The starting design was an antibody Fv whose heavy and light chains both sat against a mostly helical surface of a DUF3718 domain-containing protein from Alteromonas.

Target sequence: MNYFKLAGVIAALSVSSQIKAQDIQFVAADNSQETKLCVSAVNNELDTMKGQLFRMGMGDAVRRNVNRITCNDMSVAKFAHKYRAQDTFVYLNNRSAYGNKAKPSVTINDLAQTNSSDEPIIVYVSSAR

Starting design: VH: QVQLQESGPGLVKPSETLSLTCTVSGFISDIDLWHWVRQAPGKGLEWLGVIAGDGKTKYNTPFTSRLTISVDTSKNQFSLKLSSVTAADTAVYYCARGVNPAFEHWGQGTLVTVSS VL: EIVLTQSPDFQSVTPKEKVTITCRASQSVGSDLHWYQQKPDQSPKLLIKHASTLLSGIPSRFSGSGSGTDFTLTINSLEAEDAATYYCQQWDSGPLTFGQGTKLEIK

Predicted starting complex, target first:
Amino acid sequence: MNYFKLAGVIAALSVSSQIKAQDIQFVAADNSQETKLCVSAVNNELDTMKGQLFRMGMGDAVRRNVNRITCNDMSVAKFAHKYRAQDTFVYLNNRSAYGNKAKPSVTINDLAQTNSSDEPIIVYVSSAR
Amino acid sequence: QVQLQESGPGLVKPSETLSLTCTVSGFISDIDLWHWVRQAPGKGLEWLGVIAGDGKTKYNTPFTSRLTISVDTSKNQFSLKLSSVTAADTAVYYCARGVNPAFEHWGQGTLVTVSS
Amino acid sequence: EIVLTQSPDFQSVTPKEKVTITCRASQSVGSDLHWYQQKPDQSPKLLIKHASTLLSGIPSRFSGSGSGTDFTLTINSLEAEDAATYYCQQWDSGPLTFGQGTKLEIK
Repeated sequence: MNYFKLAGVIAALSVSSQIKAQDIQFVAADNSQETKLCVSAVNNELDTMKGQLFRMGMGDAVRRNVNRITCNDMSVAKFAHKYRAQDTFVYLNNRSAYGNKAKPSVTINDLAQTNSSDEPIIVYVSSAR
Repeated sequence: QVQLQESGPGLVKPSETLSLTCTVSGFISDIDLWHWVRQAPGKGLEWLGVIAGDGKTKYNTPFTSRLTISVDTSKNQFSLKLSSVTAADTAVYYCARGVNPAFEHWGQGTLVTVSS
Repeated sequence: EIVLTQSPDFQSVTPKEKVTITCRASQSVGSDLHWYQQKPDQSPKLLIKHASTLLSGIPSRFSGSGSGTDFTLTINSLEAEDAATYYCQQWDSGPLTFGQGTKLEIK
């Protein structure tokens, strides 16, 4: 049983719900290195994502690329955060400029909501430079 | 599983070029990174450089003028050339594979001695 | 260049004891710090990646902790086979670097 339960430290900000996790399938809209990065980020594939970032500048442009690339109109950090890719989110957020960082939030109104379908939700992933 | 094997001459004369080949078997991913690392006798590990499958390279600063790393994807091989060697280049040379910062697979190492 | 400084350089240890080895980075590497074991005449072997993630097949007596600049490798209840040299490694920025190594010997 995959329940996510948020027990807030501050009662006014806490929301606890027991919902069934929704399967989300991320599909690359193109074969660019930036879109591949977006897919690895949202799938929580930390090792793969770090390798992709490294190869873009052979280690010399990791922070620059974290900040220039957007995934579905979000920074890579915000994109990973939206879909709860915690490991990639932490890595990306620590390397993000202020405007690209995701802030802690307990409001849940995304695709993680329960539905009864057996079929996964398809999210197409595209990038911009 | 990925296996790596270093090969090349074990003895090289001073001022000549040290040349090694790493032969790779098993699955190879397009995001793999291929490294050379060396270890002088009784000393620690020293990273020399890396090559990606598309031929992009990065060399450690002391070696930028002497080091060439290349890849031959048709043979699943990548190679090291270190020019103008001295006795200080005597070491065990390892090839290693990582997707990014950690080296999960290493060759067995090959000792190269630089001596007249 | 990020310098990794290990402590101690050498330690003689008794089996069954707890051993700690530290690695200090000259600037923050986040959690991008990895640990290797190298036995005499062998290639290095990856033990722990990303500060604390134990590789499959590595005994659970090994653990890693830390973030930023200060990292620790711990061996809970040392075994004779753990006599080796241990290296930390980073590649967060600049050239890839290793610590100078920590040699463990059995008393």

All structures and rankings here were computed predictions, not laboratory measurements. Binder residues carry the prefix H: (heavy) or L: (light), target residues carry none, and numbering runs sequentially along each chain rather than by an antibody scheme.

At the outset, H:Leu33, H:Val50 and L:Trp91 gathered around Phe54, while H:Lys56 and H:Lys58 lay against Met58. Salt bridges included those from L:Asp32 to Lys50 and Arg95, L:Asp92 to Arg95, L:Lys49 to Asp47 and H:Lys58 to Asp60.

The first candidate, H:Glu104Arg + L:Asp32Asn, ranked far lower than the start. H:Glu104 in CDR-H3 had been close to the like-charged Asp47, and L:Asp32 in CDR-L1 had paired with Lys50 and Arg95. The variant could not be placed reliably. Losing those salt bridges may have outweighed any relief of repulsion, but neither edit was tested alone.

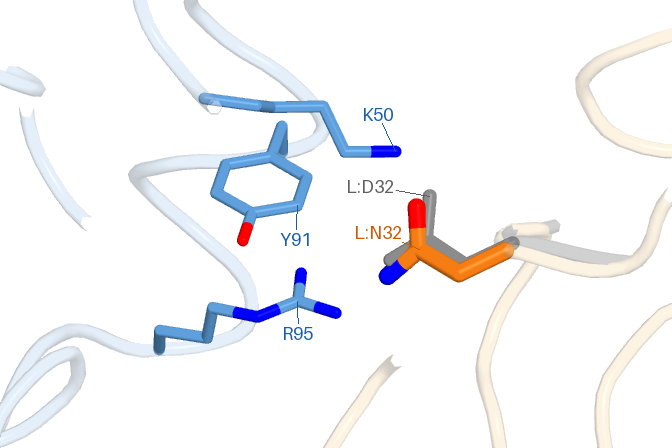
L:Asp32Asn is overlaid on the earlier pose, with the old side chain gray, the new one orange and target residues Lys50, Tyr91 and Arg95 blue. Throughout, dashed lines are the polar contacts of just the one model drawn; the text goes by what most predictions agree on, which may be fewer bonds.

H:Glu104Lys + L:Asp32Tyr gave a large predicted loss against the start. Again no dependable pose emerged. Both candidates had removed the same acidic side chains and added a basic one, which plausibly suited this lysine- and arginine-rich site poorly.

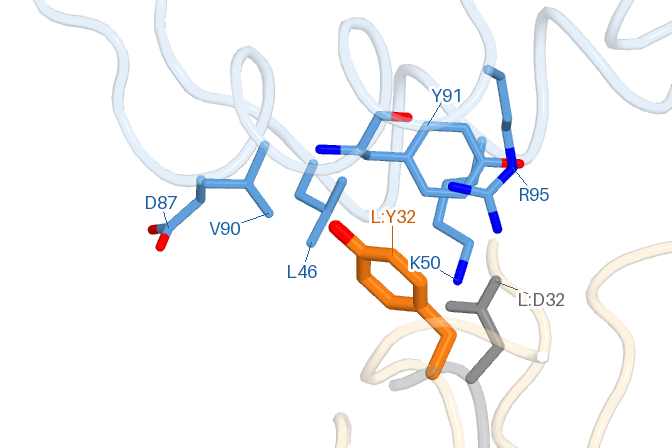
L:Asp32Tyr is shown with target residues including Lys50, Tyr91 and Arg95.

L:Gly30Tyr ranked higher and became the running best. This CDR-L1 glycine had made no consistent contact, whereas tyrosine rested against Asn94 and Arg95 and hydrogen-bonded to Arg63 and the Asn94 backbone. A broad ring with a polar tip probably filled unused space there. Elsewhere, H:Ala52 came into contact with Arg55 and Met58.

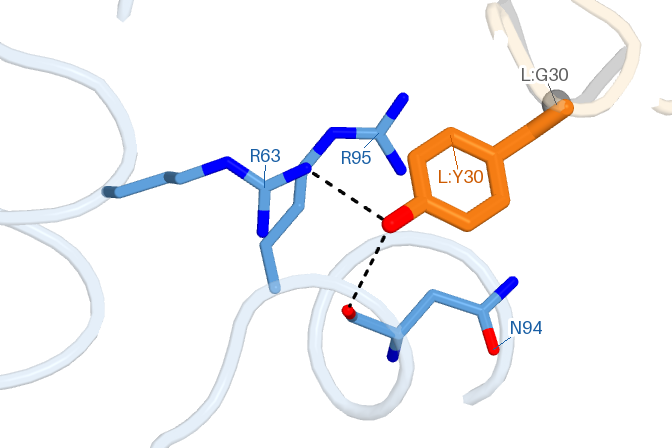
L:Gly30Tyr is shown with target residues Arg63, Asn94 and Arg95.

H:Asn100Ala, in CDR-H3, brought a predicted gain and was carried forward. In the running best, the asparagine had touched Asp47 and hydrogen-bonded to it. Alanine kept only the packing, while L:His50 regained a hydrogen bond to Asp47 seen in the start. The smaller side chain may have let the light chain engage that carboxylate instead.

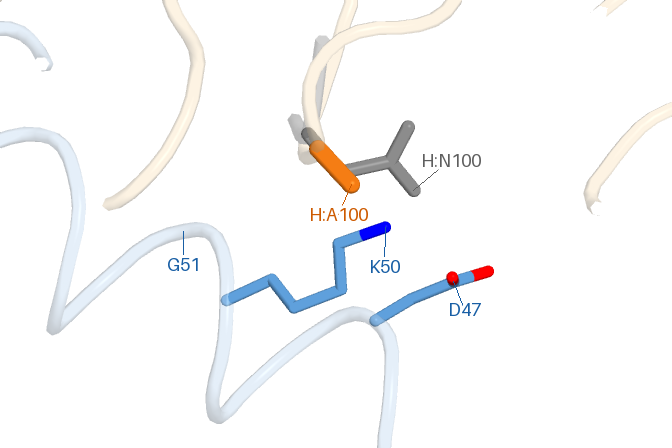
H:Asn100Ala appears beside target residues Asp47, Lys50 and Gly51.

With H:Pro101Gly the ranking was essentially unchanged, and the edit was not kept. The CDR-H3 proline had lain against Lys50 and Phe54, while glycine only grazed Phe54. H:Leu33 picked up contacts with Phe54, Arg55 and Met58, perhaps offsetting both the missing ring and the loss of the bond between L:His50 and Asp47.

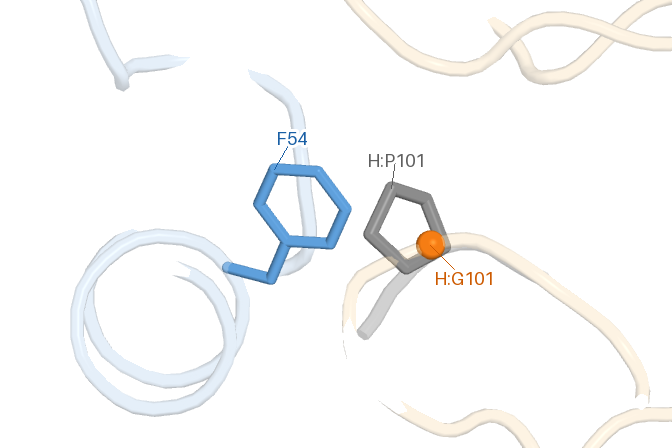
H:Pro101Gly is shown near target residue Phe54, with the old binder overlaid on the new pose.

L:Tyr30Gln ranked lower than the running best. Glutamine still touched Asn94 but gave up the hydrogen bond to its backbone and the packing against Arg95. L:Asp32 also lost contact with Tyr91. A flexible amide seemed a poor substitute for the flat surface of the ring.

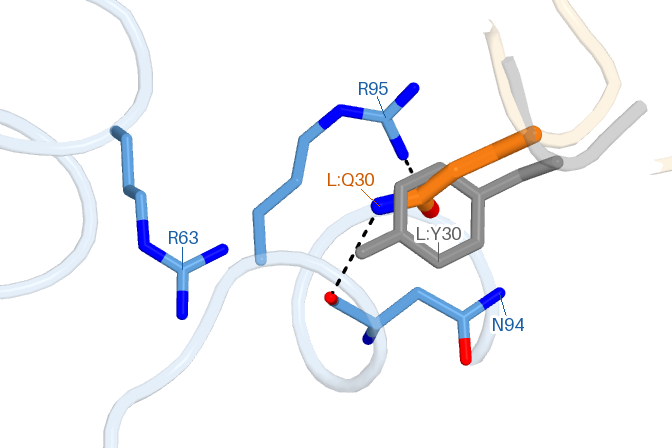
L:Tyr30Gln is drawn with target residues Arg63, Asn94 and Arg95.

The pair H:Lys56Glu + L:Trp91Phe produced a predicted loss. In CDR-H2, glutamate lay against Met58 as lysine had. In CDR-L3, tryptophan had spanned Phe54, Met58 and Gly59, but phenylalanine reached only Phe54, and H:Val50 and H:Ala52 also left Met58. Reduced coverage by the smaller ring was a plausible cause, though the charge reversal could have contributed.

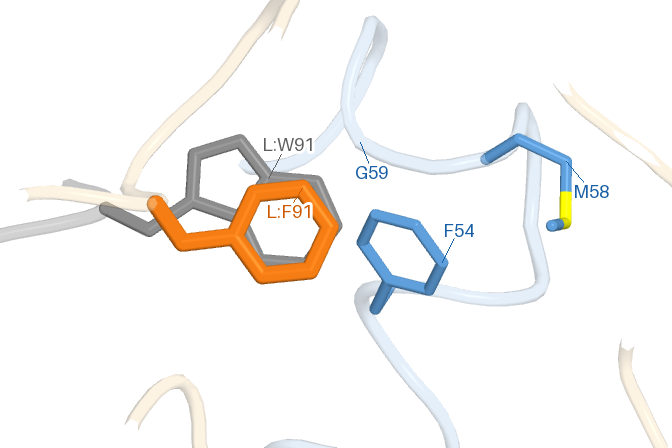
L:Trp91Phe is shown with target residues Phe54, Met58 and Gly59.

The candidate carrying H:Ile31Thr + L:Tyr30Gln ranked lower. The CDR-H1 isoleucine had covered Thr48, Gly51 and Gln52 along a target helix, and the smaller, polar threonine retained only Gln52. Glutamine this time hydrogen-bonded to Asn94 and Arg95, but again lacked tyrosine's packing against Arg95. Because L:Tyr30Gln had already lowered the ranking alone, the effect of threonine remained uncertain.

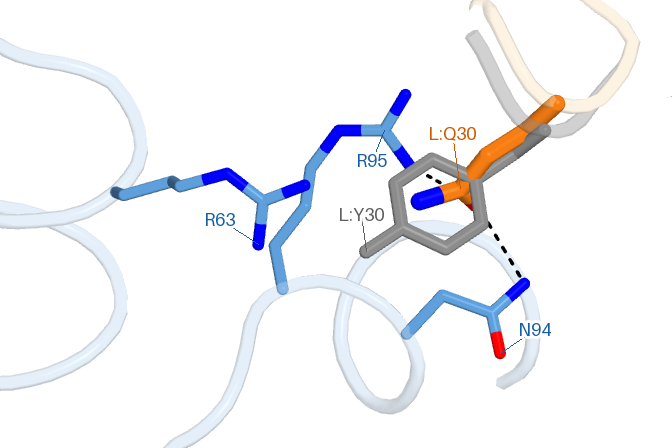
L:Tyr30Gln, from the paired edit, appears with target residues Arg63, Asn94 and Arg95.

L:Tyr30Asp was a predicted loss. Aspartate touched Arg95 and formed a salt bridge with it, but the contacts with Asn94 disappeared, and some heavy-chain packing shifted from Met58 toward Phe54. A complementary charge apparently could not replace tyrosine's reach and its bond to the target backbone.

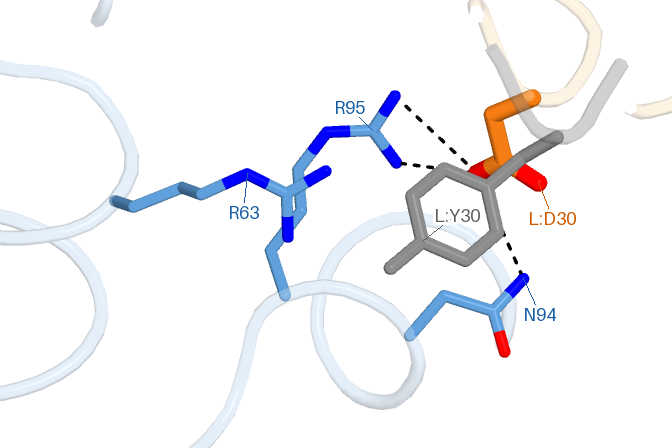
L:Tyr30Asp is shown with target residues Arg63, Asn94 and Arg95.

Combining H:Ile31Trp + L:Tyr30Arg sent the ranking far lower. The pose was too uncertain for new contacts to be read. Tryptophan may have crowded the helix where isoleucine had met Gly51, and arginine may have been repelled by Arg63 and Arg95, but these possibilities could not be separated.

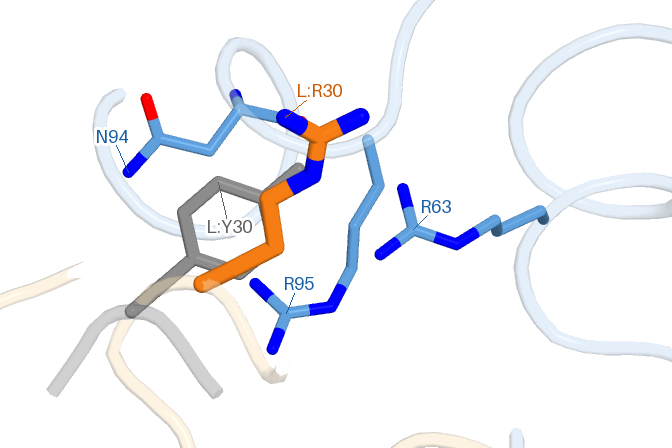
L:Tyr30Arg is drawn with target residues Arg63, Asn94 and Arg95.

H:Val50Ile, in CDR-H2, ranked lower. Both side chains touched Met58, so the local contacts did not explain the result. The hydrogen bond from L:His50 to Asp47 was lost, which could mean that the added bulk disturbed the fit elsewhere.

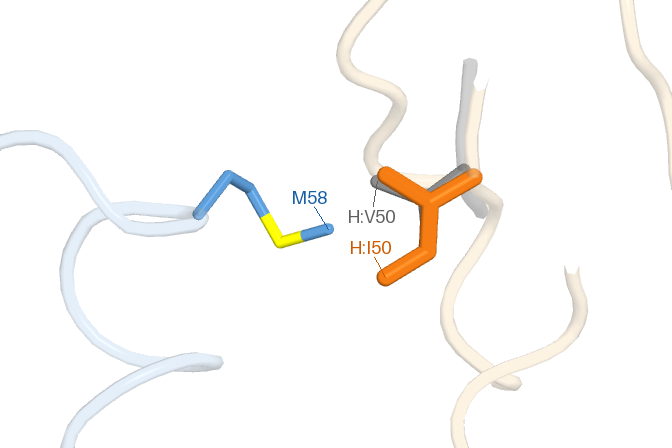
H:Val50Ile appears beside target residue Met58.

H:Val99Ile + L:His50Tyr yielded a predicted gain, and both edits entered the running best. Isoleucine in CDR-H3 touched Asp47, as valine had. Tyrosine in CDR-L2 preserved histidine's packing against Leu46 and Lys50 and its hydrogen bond to Asp47. The larger side chains may have fitted more snugly, but the unchanged contacts neither explained the gain nor singled out either edit.

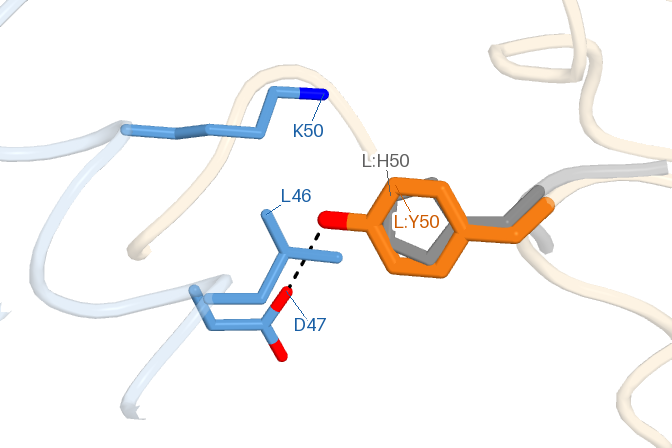
L:His50Tyr is shown with target residues Leu46, Asp47 and Lys50.

The adjacent CDR-H3 edits H:Pro101Gly + H:Ala102Tyr ranked higher and were kept. Proline had by then only brushed Lys50, and glycine made similarly faint contact with Phe54. Alanine had lacked a stable partner, whereas tyrosine lay against Asp47 and hydrogen-bonded to it. Lys50 gained a backbone hydrogen bond with H:Ala100 and a hydrogen bond with L:Tyr50, although H:Asp30 lost its salt bridges to Lys36 and Arg55. Glycine alone had been neutral in an earlier design, which pointed toward tyrosine as the source of the gain, though a more flexible loop may have helped position it.

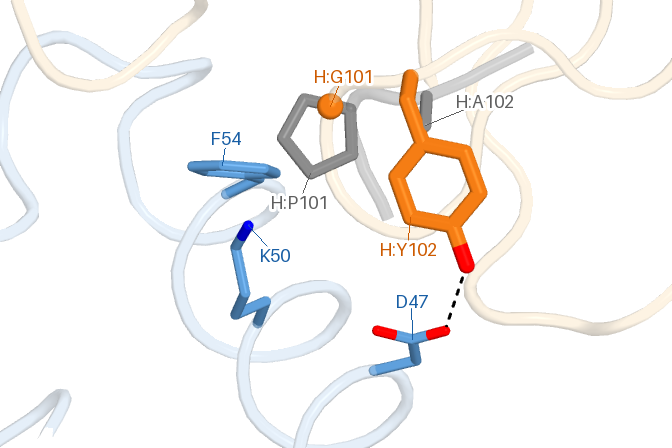
H:Pro101Gly + H:Ala102Tyr is shown with target residues Asp47, Lys50 and Phe54.

H:Ala52Asp ranked about level with the running best and was not adopted. This CDR-H2 aspartate kept alanine's contact with Met58 and added a salt bridge to Arg55. The cost of stripping water from the charged groups may have cancelled their attraction.

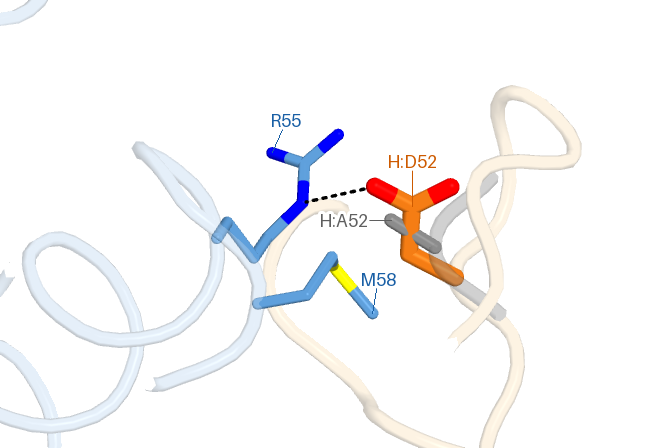
H:Ala52Asp is drawn with target residues Arg55 and Met58.

The best design overall thus carried H:Val99Ile + H:Asn100Ala + H:Pro101Gly + H:Ala102Tyr + L:Gly30Tyr + L:His50Tyr. It ranked far higher than the start, and its interface was predicted with confidence.

Final design: VH: QVQLQESGPGLVKPSETLSLTCTVSGFISDIDLWHWVRQAPGKGLEWLGVIAGDGKTKYNTPFTSRLTISVDTSKNQFSLKLSSVTAADTAVYYCARGIAGYFEHWGQGTLVTVSS VL: EIVLTQSPDFQSVTPKEKVTITCRASQSVYSDLHWYQQKPDQSPKLLIKYASTLLSGIPSRFSGSGSGTDFTLTINSLEAEDAATYYCQQWDSGPLTFGQGTKLEIK

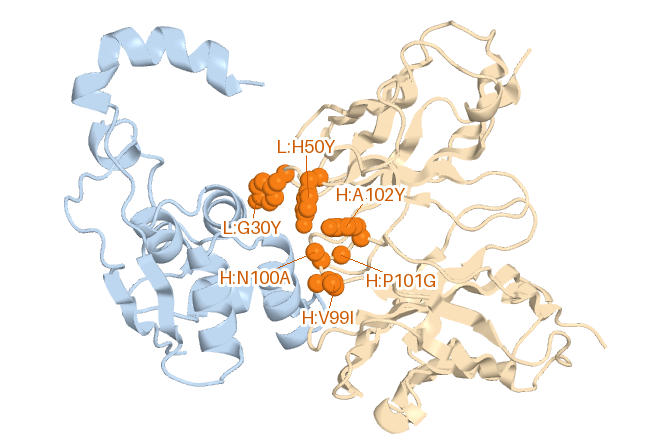
The whole final complex is shown with the target pale blue, the binder pale orange and side chains that differ from the start as orange spheres.

Taken together, the predictions favored tyrosines that both packed and hydrogen-bonded. The clearest case was L:Tyr30 against Asn94 and Arg95, while L:Tyr50 and H:Tyr102 at Asp47 were supported only as parts of paired edits. Beside Asp47, the small H:Ala100 was preferred to asparagine. The best design also covered Phe54 with the hydrophobic L:Trp91 and H:Leu33, and met Met58 with compact H:Val50 and H:Ala52 alongside H:Lys56 and H:Lys58. Its acidic L:Asp32 and L:Asp92 together engaged Lys50, Arg63 and Arg95, and H:Lys58 paired with Asp60.

The predictions disfavored glutamine or aspartate in place of L:Tyr30 and isoleucine in place of H:Val50. Paired edits argued, less directly, against neutralizing L:Asp32, making H:Glu104 or L:Tyr30 basic, shrinking L:Trp91 or enlarging H:Ile31. An added salt bridge, whether to Arg55 or Arg95, was not by itself enough for a predicted gain.